Client: Which surface of the target does the binder cover?

Consultant: The site under discussion takes in a helical stretch near the C-terminus, an edge of strand and adjoining loops. The target is a dinitrogenase iron-molybdenum cofactor biosynthesis domain-containing protein from Paenibacillus, possibly just one domain of it. All structures and binding outcomes here are computed, not measured.

Client: The target sequence is MSWRIAVGSADGYAINEHFGRCGRFLIYEIEQDGTYSQIENRSCEWRRGQDGHDVNHLQTAATVLADCAFVLVGQIGPGARAVLYDNGIQAMAVQSPIELALARLALFLISGRESILH

The starting minibinder, which carries every substitution I ask about, is QTEYERLVKAFLKSMKAYLKKNGVKSLFDMSAEQFLEFMAEFRKNYPEYEKVMKKHGKYGPAFSKKYLQ

This is the structural model for those sequences.
């Protein structure tokens, strides 16, 4: 079992994109042993005219990322977060080096059942 | 042991030592600046790290239960 992670990054080194303007996600896969690899770049080029109220645009993004357990972006609004959550996708707003964020997430995932249960 | 597995263990050991030396409770409390400092030092001490990880195609095994002792 593995987890797929979508990362919003403009430069490939830091998580820094706003979800509503992110046209391309870097897709990582975290294995059960805590290792990860970048497996593809995935386009999400349909632009919403304005962020926030158009649930149909958010559903399209949720469909594009449907295989991802997590989405890491620099900024994401509560409406987009709720739509992703309803589609089984945990959104995280973080401004961090990608390596640090993935290392933290990997550690959380391989030991997170104990943390979640508390 | 493979060079990959050795470098994974070295990364874990170095990270644990860095966290302890700097009074950081865990990776979750590490600042971005601390992480970049750590990585710069680690890459200096293990210049082959990036090449070996790229060739193997996997990163960040540092946090598996196997290596967290």

Does P61R leave the binder's affinity intact?

Consultant: No, predicted affinity drops. The substitution replaces a rigid loop proline with a flexible, positive side chain. Neither the start nor the variant has a reliable placement on the target, so contacts cannot explain the drop.

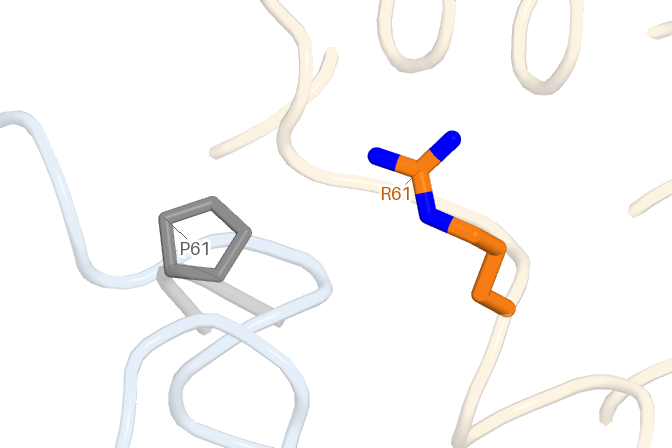
P61R, with the old binder overlaid on the new pose and no target residue near enough to draw; close-ups show old side chains gray, new ones orange and target residues blue. In every panel, a dashed line is a polar contact in that particular model; the text follows the consensus of the predictions, so the two can differ.

Client: Tell me whether F35Q, M39Q, R43K and K65E together leave binding better or worse.

Consultant: Worse, as predicted. The binder's second helix loses two hydrophobic side chains and trades arginine for lysine, while a loop charge is reversed. The pose stays uncertain, and no single substitution can be blamed.

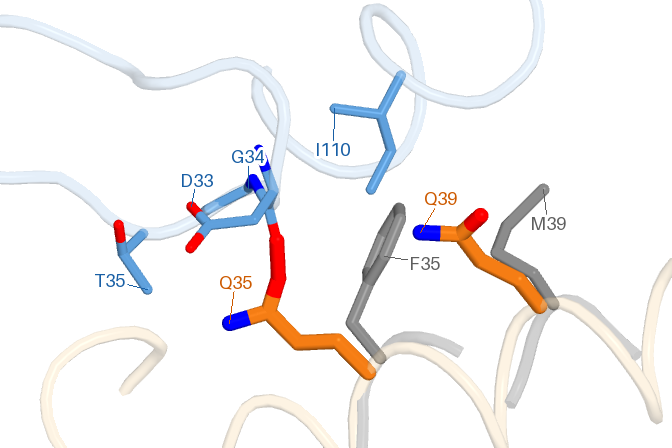
F35Q and M39Q with target D33, G34, T35 and I110, the old binder overlaid on the new pose.

Client: Would F35A alone strengthen the grip?

Consultant: No, it weakens the modelled grip. It strips an aromatic ring from the second helix, but there are no trustworthy contacts to compare.

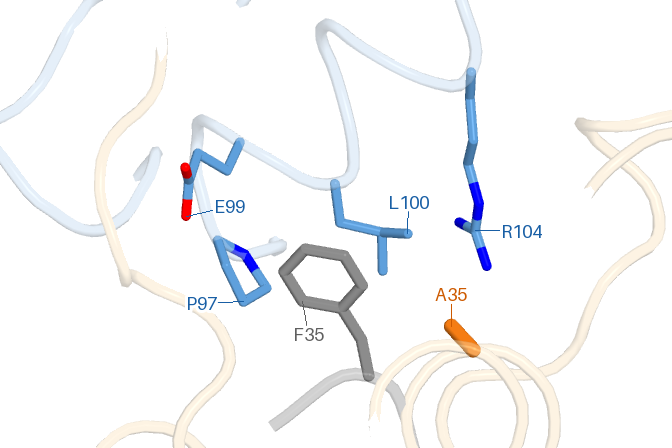
F35A with target P97, E99, L100 and R104.

Client: Should I prioritize F35L when choosing binders to make?

Consultant: No, deprioritize it; predicted binding falls. Leucine remains hydrophobic, so the ring's size or shape may matter, though the placement is too doubtful to show how.

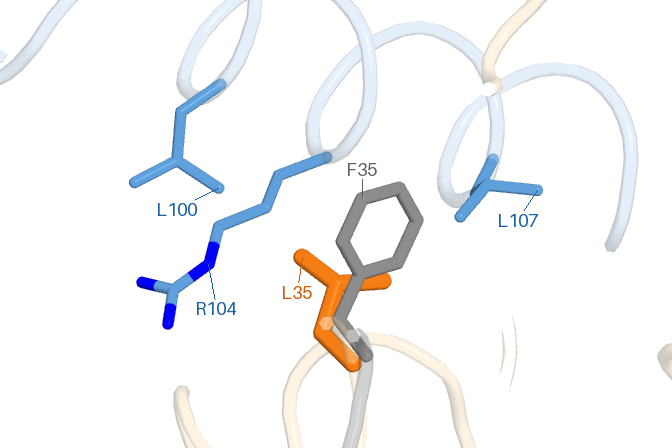
F35L with target L100, R104 and L107, the old binder overlaid on the new pose.

Client: Is affinity intact with M30D?

Consultant: No, computed affinity drops. A hydrophobic loop residue becomes short and acidic, again without a dependable pose to interpret.

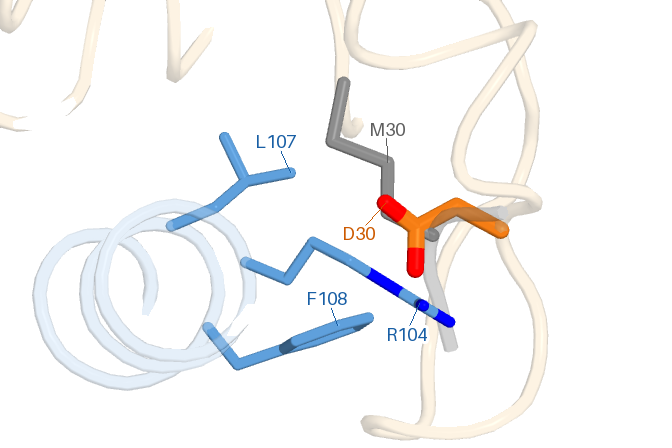
M30D with target R104, L107 and F108, the old binder overlaid on the new pose.

Client: Is binding better or worse with S31F, A32I, E50H and S64R?

Consultant: It is predicted to be worse. Three small side chains grow and the third helix loses an acid, yet the binder finds no settled position.

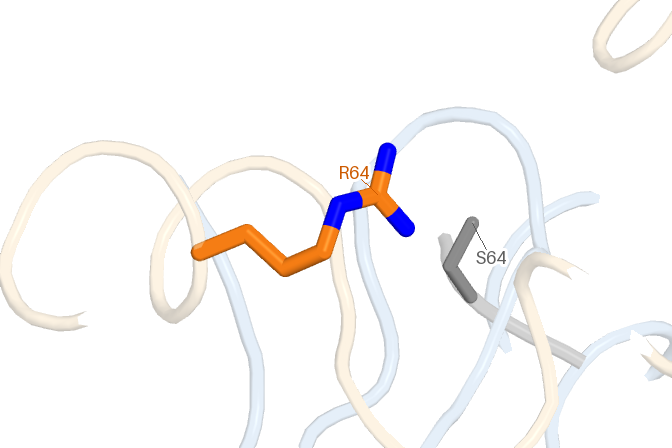
S64R, with the old binder overlaid on the new pose and no target residue near enough to draw.

Client: Would Y4N, G60N, P61Q and S64A tighten the hold?

Consultant: No, the modelled hold weakens. One substitution removes a ring from the first helix, and three alter the C-terminal loop. The docking remains too uncertain to supply a reason.

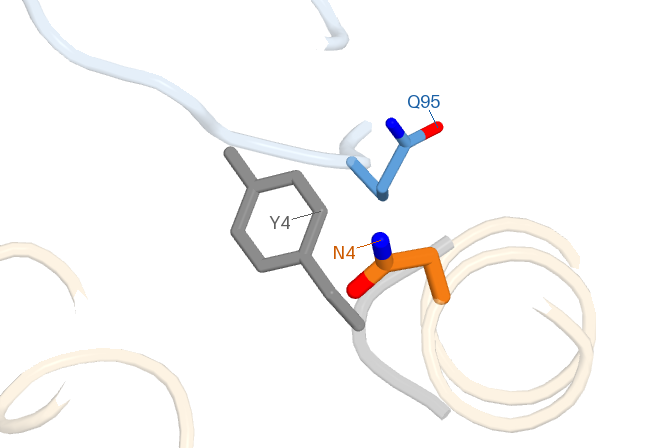
Y4N with target Q95, the old binder overlaid on the new pose.

Client: Does G57N deserve priority?

Consultant: No, expected binding falls. Glycine permits backbone shapes that most residues resist, so this loop may need that freedom, but no credible pose confirms it.

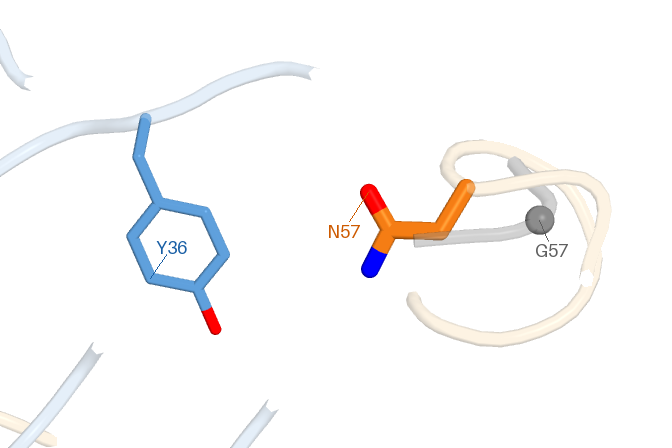
G57N with target Y36, the old binder overlaid on the new pose.

Client: Do L27Y, F35W, R43Y and Y59F preserve affinity?

Consultant: No, predicted affinity drops. All four new side chains are aromatic, in loops and the second helix, and they produce no convincing interface. The start remains the best design so far.

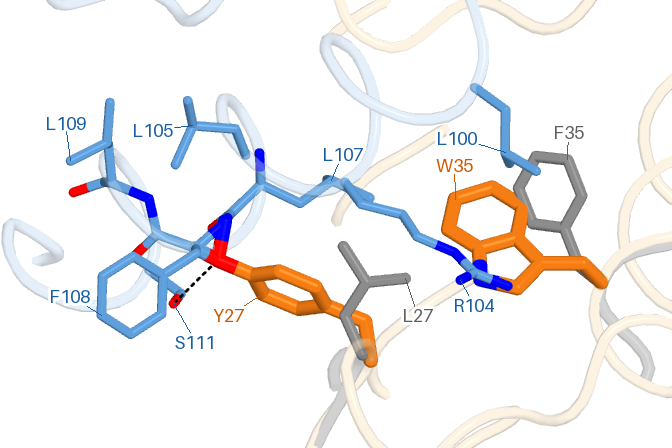
L27Y and F35W with target L100, R104, L105, L107, F108, L109 and S111, the old binder overlaid on the new pose.

Client: Tell me whether S31T, A32S, M39K and A62Y improve or worsen binding.

Consultant: Predicted binding is far better, and the binder now has a defined pose. On its second helix, K39 lies against target E99 and forms a salt bridge, while S32 rests on target P97. In its loops, Y62 packs against target Y36, and T31 only grazes target L100 and R104.

Pairing opposite charges and bringing aromatic rings together could both anchor the binder, but the four arrive together, so none earns individual credit. All are carried forward as the best design so far.

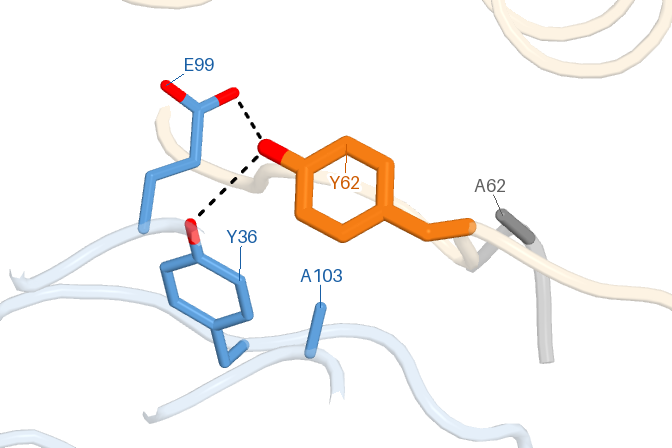
A62Y with target Y36, E99 and A103.

Client: Would adding M30E strengthen that grip?

Consultant: No, the modelled grip is far weaker. Binder M30 hydrogen-bonds through its backbone to target R104, and with glutamate the reliable pose disappears. An acid might seem a good partner for arginine, but both acids tried here lose. Perhaps methionine's hydrophobic side chain holds the loop in position for that bond.

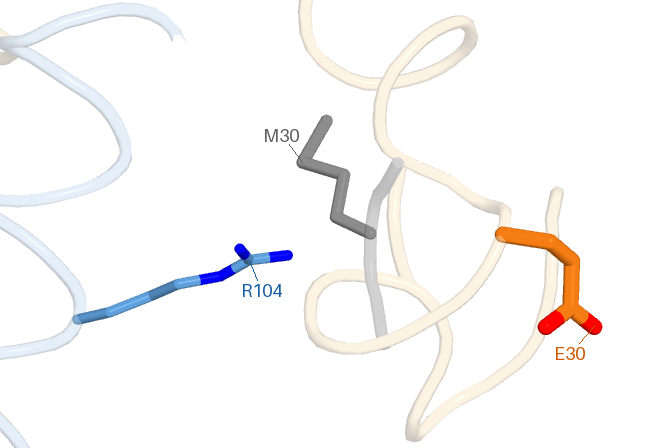
M30E with target R104, the variant overlaid on the earlier design's pose.

Client: Should I prioritize G57A?

Consultant: No, predicted binding falls steeply. Binder G57 merely brushes target Y36 and S37, yet adding a methyl group leaves the whole placement uncertain. Since asparagine also loses here, the loop probably needs glycine's flexibility or small size.

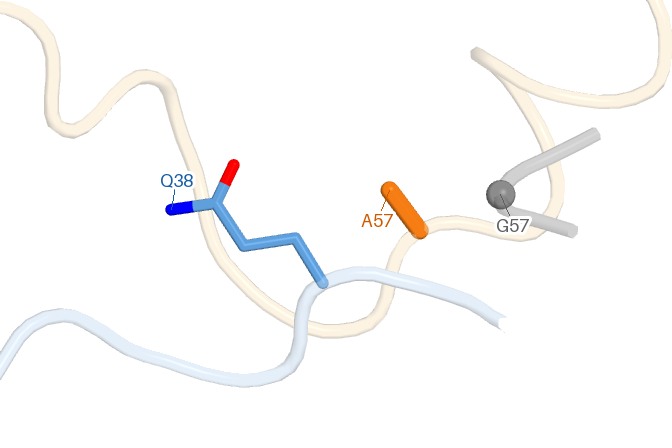
G57A with target Q38.

Client: Does L68G leave affinity intact?

Consultant: No, computed affinity drops sharply. Binder L68, near the end of the chain, packs against target L107. Glycine has no side chain to cover that leucine, and the pose is no longer dependable. The hydrophobic contact may help pin down the binder's tail.

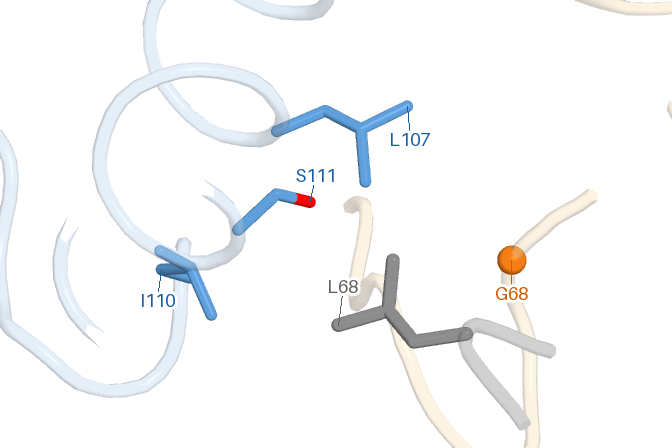
L68G with target L107, I110 and S111, the variant overlaid on the earlier design's pose.

Client: Are L27M, F28K, E50D and L68V better or worse than the best design so far?

Consultant: Far worse, by prediction. At binder loop position 27, methionine keeps leucine's contacts with target L100 and A103 but loses both the packing and the backbone hydrogen bond with R104. Binder K28 retains its backbone bond to R104, but gives up phenylalanine's packing against target R104, L107 and F108. Binder V68 no longer holds target L107.

Binder D50 makes no steady contact, so the like-charge approach of E50 to target E99 is gone. Lost hydrophobic coverage plausibly outweighs that relief, though the effects cannot be separated.

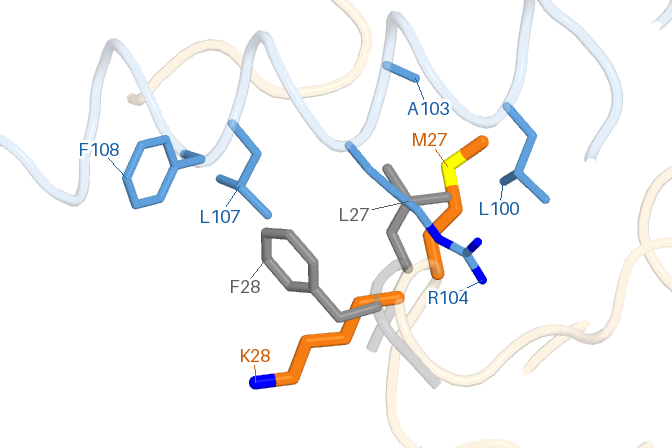
L27M and F28K with target L100, A103, R104, L107 and F108.

Client: Would L19F strengthen the grip?

Consultant: Yes, it strengthens predicted binding, and this variant becomes the best design so far. Neither side chain at this position in the first helix touches the target consistently, so contacts do not explain the gain. The larger ring might steady the binder's own fold.

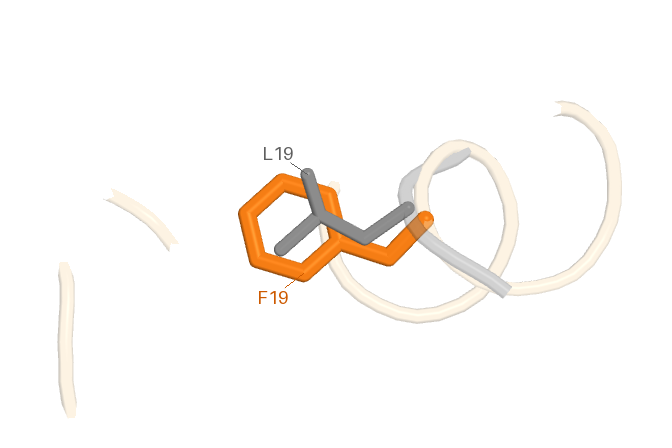
L19F, with no target residue near enough to draw.

Client: Should I prioritize Y59R on top of that?

Consultant: Yes, prioritize it; expected binding rises. Both tyrosine and arginine at this loop position pack against target Y36 and share a backbone-to-backbone hydrogen bond with it. Arginine can lie along an aromatic ring, and its charge may suit the acidic residues around this site, but the unchanged contacts leave the cause open. It is carried forward.

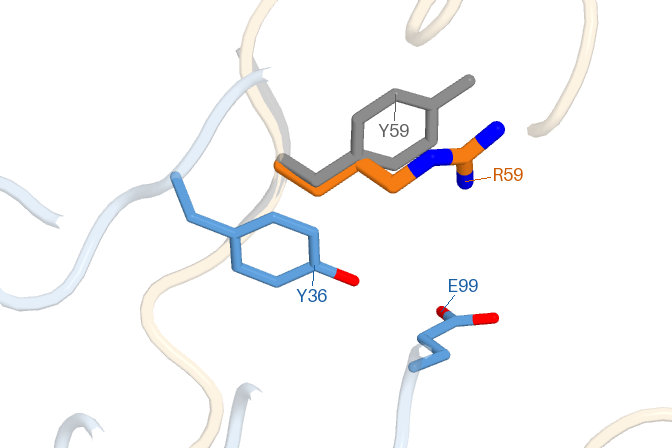
Y59R with target Y36 and E99.

Client: Which design is best overall?

Consultant: The one combining L19F, S31T, A32S, M39K, Y59R and A62Y. It has a confidently modelled interface and far better predicted binding than the start. Its sequence is QTEYERLVKAFLKSMKAYFKKNGVKSLFDMTSEQFLEFKAEFRKNYPEYEKVMKKHGKRGPYFSKKYLQ

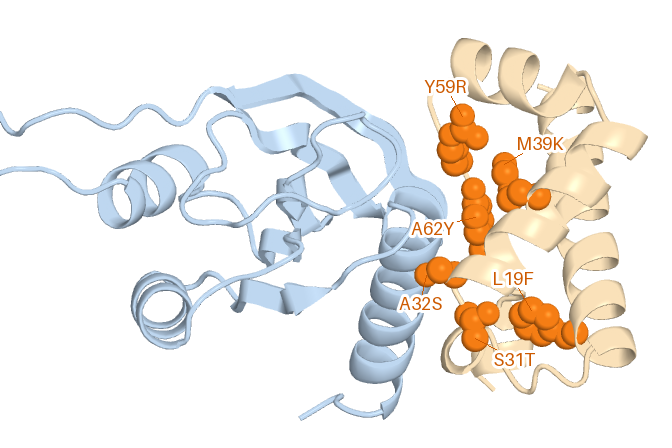
The whole final complex, with the target pale blue, the binder pale orange and side chains that differ from the start as orange spheres.

Client: What does this target want from a binder?

Consultant: The predictions favor hydrophobic coverage of the target's helical face, from L100 to I110. Binder L27 and F28 cover the area around R104, while F63, Y67 and L68 gather around L107 and I110. Backbone hydrogen bonds from binder L27 and M30 hold target R104, and binder S32, F35 and L36 meet target P97.

At target E99, they favor a positive partner and a hydrogen-bond donor, supplied by binder K39 and Y62, although binder E50 still leaves a like charge nearby. At target Y36, they favor backbone pairing through binder R59, with packing from R59 and Y62. Away from the interface, they prefer phenylalanine at binder position 19.

They disfavor acids at binder position 30, replacing G57, and trimming L68. Shrinking F35 also loses, though that evidence comes from uncertain poses, and F28K loses only as part of a group. Overall, the predictions favor keeping large hydrophobic side chains against the target's helix and preserving the loops that present the backbone hydrogen bonds.